# Nanobody substitutions against an Asp/Glu/hydantoin racemase

The target was an Asp/Glu/hydantoin racemase from leotiomyceta, possibly a single domain of the protein.

Target sequence: MAQALQSLPPLGFIAIEVDIHRPPGDPYNERTWLFPLIREMAEGSKVSQVVTSSSYDSTFIDRFVDAGLRLAARGCVGIITSCGFLALAQAELPIPIATSSLAQLPSILPLLPPGKSVGVLTYDESRLGSQHLVSFVPEQALSKIVIRGVPPDGHLRGTIGKSTPYVHADIEAELVAVAKTFVANRPDIRILVLECTNMPPFSEAIFRALGGKIPVYDVCTMGQWFYSGLVRPTPVHWHG

Starting nanobody (numbered sequentially along the chain): EVQLVESGGGLVQAGGSLRLSCVASGITVETAFLAWYRQPPGNERDWVATIYRRYKVYADSVKGRFTVSRDNAKNTLYLQMNSLEPEDTATYYCWDHENNIWGQGTLVTVSS

Folding the sequences together gives this model.
Amino acid sequence: MAQALQSLPPLGFIAIEVDIHRPPGDPYNERTWLFPLIREMAEGSKVSQVVTSSSYDSTFIDRFVDAGLRLAARGCVGIITSCGFLALAQAELPIPIATSSLAQLPSILPLLPPGKSVGVLTYDESRLGSQHLVSFVPEQALSKIVIRGVPPDGHLRGTIGKSTPYVHADIEAELVAVAKTFVANRPDIRILVLECTNMPPFSEAIFRALGGKIPVYDVCTMGQWFYSGLVRPTPVHWHG
Amino acid sequence: EVQLVESGGGLVQAGGSLRLSCVASGITVETAFLAWYRQPPGNERDWVATIYRRYKVYADSVKGRFTVSRDNAKNTLYLQMNSLEPEDTATYYCWDHENNIWGQGTLVTVSS
């Protein structure tokens, strides 16, 4: 019916069985995006297997490839996920995959003034180190990147671990405080990347709390950028 | 150019079997991302099955009953449909992902 406009093609999301609250801002939530989102489950994968496993065997990757092929078959133009191992699946899929907000680092690093750094705020800093970052940037760039985790006994970890209910104001106050302390301890930070997919609902509060002067990147900025190359119509208002 | 022609549809009783064919020209079935879709009467097209490289993936509603395959020498995609149910009644289409080309469809009617 709408001959002048077409519905936007969907982005695909590969999901694992997870029982946590995922408000707008989380890549799983279709309301996060300005385009349609279709989800497929990676069959046989559970949160405990992914979180506690460093598995990279072919059987594990094949389950994600299967989900990605179902998304491609359903008309998705690309795939987004929060699991970094899915980069290994790219060779088997007919559409591109974006696996992490950290994929923005190669484009962010050139924006830094000399002697300045990118701050990366993550869930658990003991689980994100140089061996993970070298998948995105050359080893020489690691000195420009600093990592900080959220408190292990805090609201965000308690909510994900199901020891406390999800209360937006409590998590917001915690993340704002963590971000302010991080920047105060490292005043050379000029750009912040929120690596954890549960953080984007709080990105505006963090941005404002840091004075509106430190750019904040997250999975939402990555996903919008990624999608913008997958669907390239000339804007209608350019034609007049 | 690229053309896809489906055949093999017809009337079958519940519990029966049918084999659909999709003959391709203008593409190489061996390397293409090809899928079967179906459109039940009065409904939108639903994905059914896909074959790509060494992978075969299926919609949950047909898993275990339908099998997708190809014959590279004949440049033909197949859908083997077993244990058919009245809910499988639809027009079946093959689809080429890269070129976004559909066949004309073949009707399958499953009687109870």

All structures here, and every gain, loss or neutral effect, are computed estimates rather than measurements.

## Step 1: H97L

H97L, in the nanobody's CDR3, was a predicted gain over the starting design. The histidine had rested against P94 in a target loop, whereas the leucine lay against the target's A72 and I95. Both are nonpolar, so a branched hydrocarbon side chain probably suited this spot better than a polar ring. The H97L design became the reference.

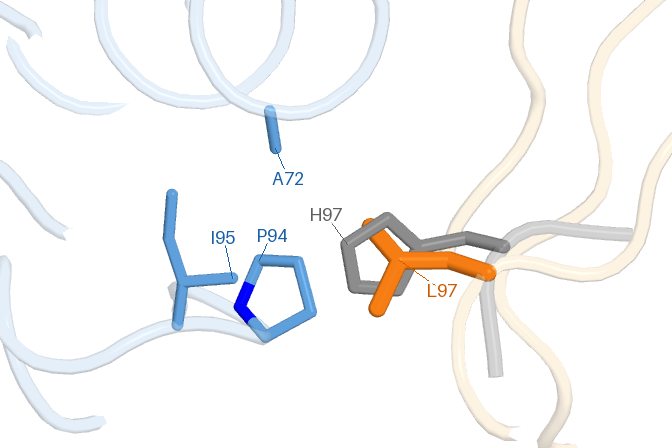
H97L near the target's A72, P94 and I95, with the old side chain in gray, the new one in orange and target residues in blue. Only one of the repeated predictions is pictured each time, with dashes for its possible hydrogen bonds; a bond that most other predictions lack is treated as absent in the text.

## Step 2: F33M

The calculation strongly disfavored F33M, in CDR1. In the reference, the phenylalanine bridged L69, A72 and A73 on a target helix and P94 in the neighboring loop. With methionine, the nanobody could not be placed on the target with confidence. Methionine is also hydrophobic, which suggests that the broad, rigid shape of the ring mattered as well as its nonpolar character. F33 was kept.

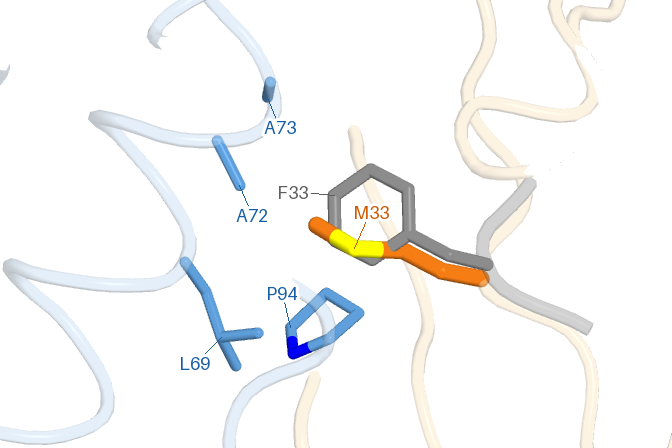
F33M with the target's L69, A72, A73 and P94.

## Step 3: E98F

E98F, in CDR3, was expected to help. The glutamate had made no lasting contact with the target, while the phenylalanine settled against the target's P94. Aromatic rings often stack well on proline, and this pairing may account for the gain.

Other contacts shifted too. The nanobody's W47 picked up the target's R74, and its T50 and W95 packed against A73. Meanwhile, its Y52 left the target's L93 and its R54 lost a salt bridge to E92. The H97L/E98F design became the reference.

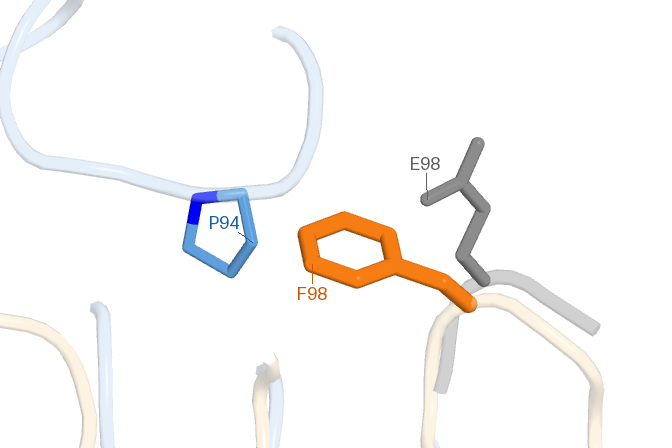
E98F beside the target's P94.

## Step 4: Y55H

Y55H, in CDR2, was predicted to make little difference. The tyrosine had hydrogen-bonded to the target's D62 and lain against D62, V65, L69 and E92. Histidine still covered V65 and L69 but formed its hydrogen bond with D66, and the nanobody's W47 lost contact with the target's R74. A smaller polar ring could apparently do much the same job by using another aspartate on the same helix. The reference kept Y55.

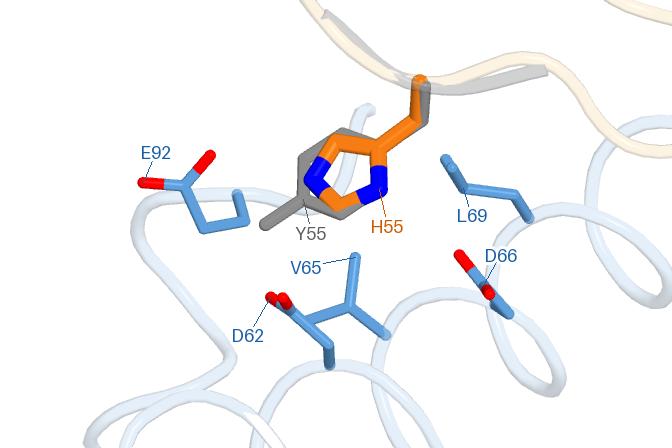
Y55H among the target's D62, V65, D66, L69 and E92.

## Step 5: Y52L

A large predicted loss followed Y52L, in CDR2. The tyrosine had packed against the target's L69 and P94, both of which the nanobody's F33 also touched. The leucine variant yielded no reliable model of the complex. Leucine is shorter and not flat, so it may have been unable to cover the helix and the loop together. The substitution was dropped.

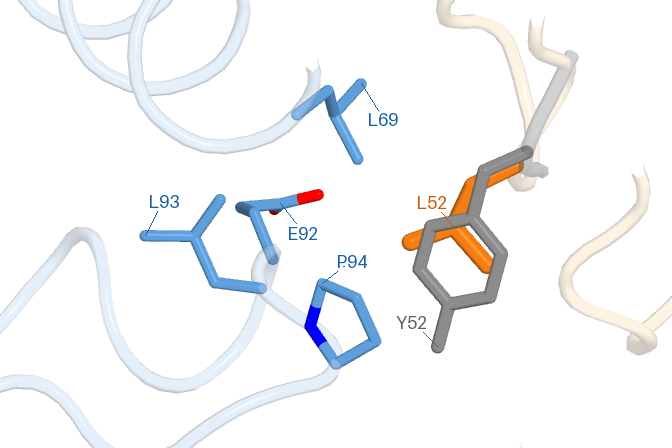
Y52L with the target's L69, E92, L93 and P94.

## Step 6: F98D

F98D, in CDR3, was expected to hurt considerably. The ring's contact with the target's P94 disappeared, and the aspartate found no stable partner. The nanobody's W47 and T50 also lost their contacts with the target's R74 and A73, respectively, although its Y52 regained L93. Like the original glutamate, aspartate offered a negative charge where the nearby proline probably called for a nonpolar face. F98 stayed.

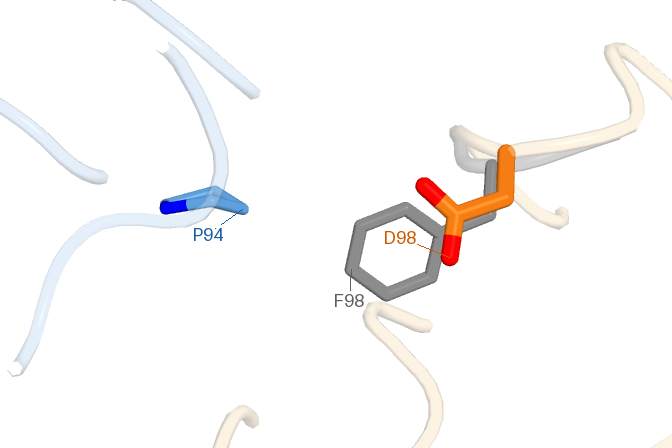
F98D beside the target's P94.

## Step 7: F33M

F33M was tried again, now in the H97L/E98F background, and gave a large predicted loss. Once more, replacing the CDR1 ring that lay across the target's L69, A72, A73 and P94 left no dependable binding arrangement. The added phenylalanine in CDR3 evidently could not make up for it, even though it also reached P94. The reference was unchanged.

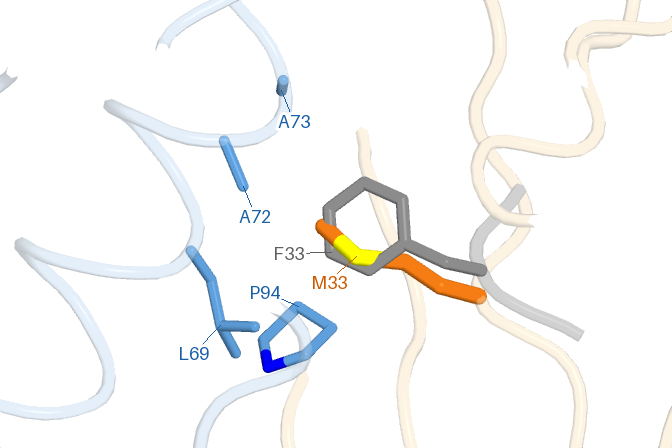
F33M in the H97L/E98F background, with the target's L69, A72, A73 and P94.

## Step 8: T50I

The calculation was essentially indifferent to T50I, in CDR2. Threonine and isoleucine both packed against the target's A73, so the larger, more hydrophobic side chain reached no new partner. The nanobody's W47 also slipped away from the target's R74. Extra bulk facing this alanine seemed to be tolerated without being useful, and the substitution was not carried forward.

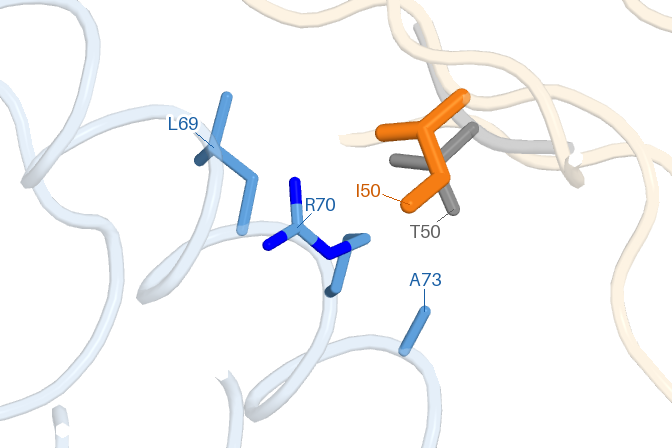
T50I near the target's L69, R70 and A73.

## Step 9: Y52V

Y52V, in CDR2, was heavily disfavored by the calculation. It removed the ring that had rested on the target's L69 and P94, and the resulting complex could not be modelled with confidence. Valine has even less reach than leucine. Together, the two variants suggested that a smaller aliphatic side chain could not stand in for this tyrosine, though they did not separate the role of its ring from that of its hydroxyl. Y52 was retained.

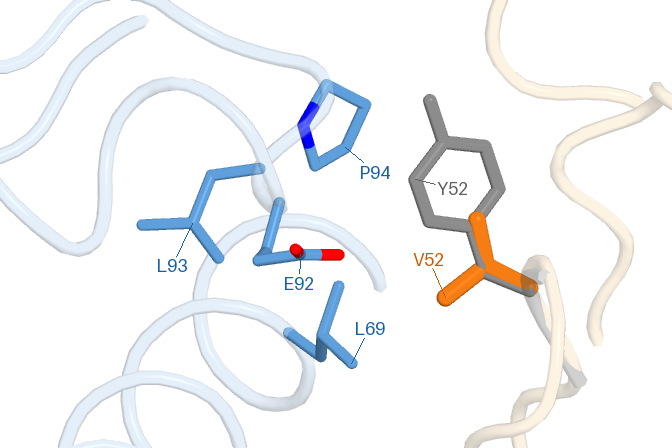
Y52V laid onto the earlier design's pose, with the target's L69, E92, L93 and P94.

## Step 10: Y55S

Y55S, in CDR2, produced a large predicted loss. Serine only grazed the target's V65, D66 and L69, giving up both the tyrosine's packing and its hydrogen bond to D62. The contact between the nanobody's W47 and the target's R74 went as well. Serine has a hydroxyl too, but it was probably too short to deliver it to an acidic residue or to cover the helix. The reference stayed as it was.

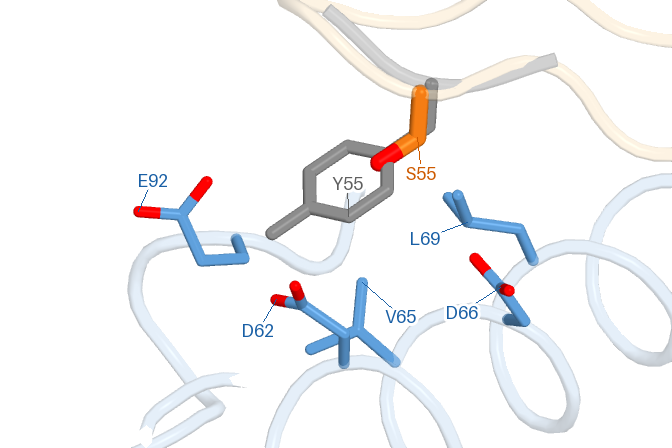
Y55S among the target's D62, V65, D66, L69 and E92.

## Step 11: V57L

V57L, in CDR2, was expected to hurt. Valine had sat against the target's D66, L69 and R70, and leucine kept L69 and R70 but not D66. The nanobody's Y55 gained a hydrogen bond to the target's E92, but its F33 lost L69 and its W47 lost R70 and R74. The longer side chain may have nudged the nanobody off its close fit along the helix. V57 remained.

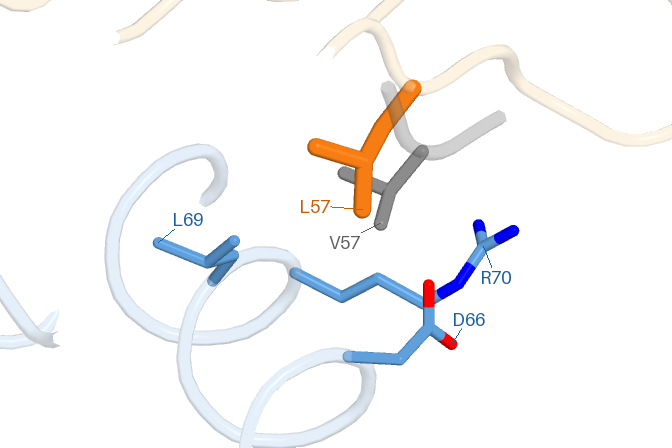
V57L against the target's D66, L69 and R70.

## Step 12: Y55L

The calculation weighed heavily against Y55L, in CDR2. The tyrosine had combined packing on the target's V65 and L69 with a hydrogen bond to D62, and with leucine no trustworthy placement emerged. Leucine might suit the nonpolar residues, but its side chain cannot hydrogen-bond to the surrounding carboxylates. Taken with the histidine and serine results, this implied a need for both size and a polar group. The substitution was discarded.

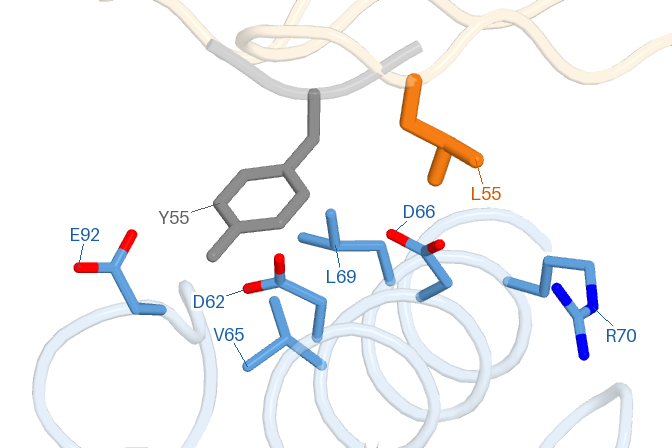
Y55L with the target's D62, V65, D66, L69, R70 and E92.

## Step 13: T50A

T50A, in CDR2, was favored by the calculation. Threonine had packed against the target's A73, which alanine only brushed, and the nanobody's Y55 stopped packing against the target's E92. These contacts did not explain the gain. A small side chain may have eased the fit against the helix, but the neutral result with isoleucine argued against a simple size rule. The H97L/E98F/T50A design became the reference.

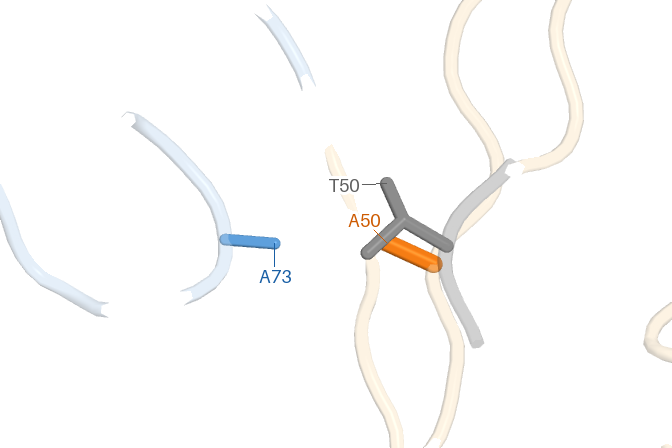
T50A facing the target's A73.

## Step 14: Y55R

Y55R, in CDR2, left the prediction about where it was. Arginine kept the packing on the target's V65 and L69 and replaced the hydrogen bond to D62 with salt bridges to D62, D66 and E92. However, the nanobody's R53 lost its own salt bridge to E92, and its F33 lost contact with the target's L69. The long, positively charged side chain suited this acidic patch, but those losses may have offset its new interactions. The reference kept Y55.

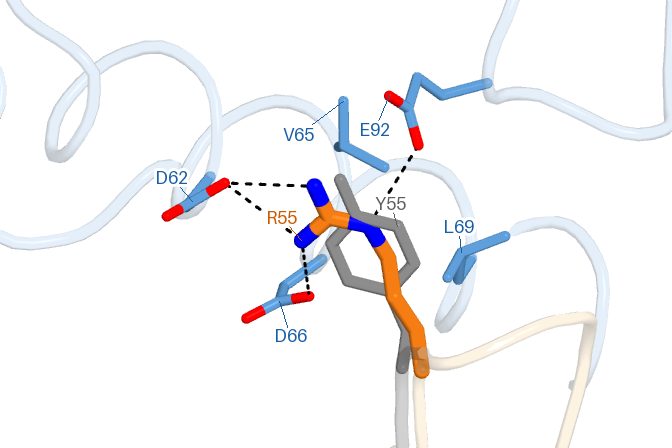
Y55R among the target's D62, V65, D66, L69 and E92.

## The best design

The best design carried T50A/H97L/E98F. It was a large predicted gain over the starting nanobody, and its interface was modelled with confidence.

Final sequence: EVQLVESGGGLVQAGGSLRLSCVASGITVETAFLAWYRQPPGNERDWVAAIYRRYKVYADSVKGRFTVSRDNAKNTLYLQMNSLEPEDTATYYCWDLFNNIWGQGTLVTVSS

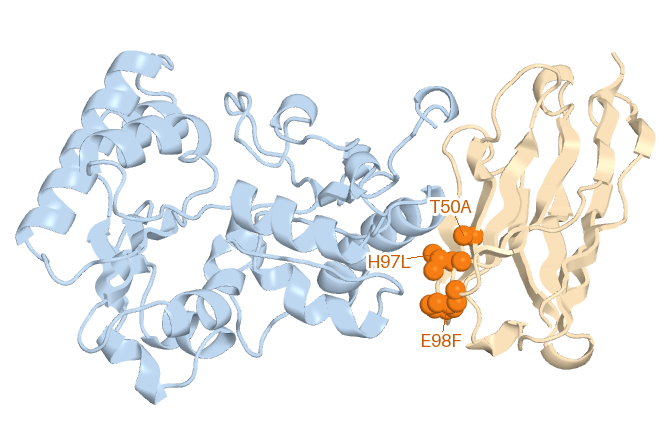
The whole final complex, with the target in pale blue, the nanobody in pale orange and the side chains that differ from the start as orange spheres.

## What the predictions favor against this target

The predictions favored covering the nonpolar patch formed by the target's L69, A72, A73, P94 and I95. On the nanobody, that meant aromatic rings at 33, 52 and 98 and leucine at 97. Along the target helix, compact valine was preferred to leucine at nanobody position 57, and alanine did best of the residues tried at 50.

At the acidic edge formed by the target's D62, D66 and E92, nanobody position 55 appeared to need a side chain large enough to cover V65 and L69 while donating a hydrogen bond to a carboxylate. Tyrosine, histidine and arginine did about equally well.

The nanobody's R53 and R54 also formed salt bridges at this edge, while its Y37 hydrogen-bonded to the backbone of the target's A73 and its W47 and W95 packed against the helix. These residues were never varied, so their importance was untested.

The calculations advised against methionine at nanobody position 33, smaller aliphatic residues at 52, a short or purely nonpolar side chain at 55, extra length at 57 and an acidic residue at 98.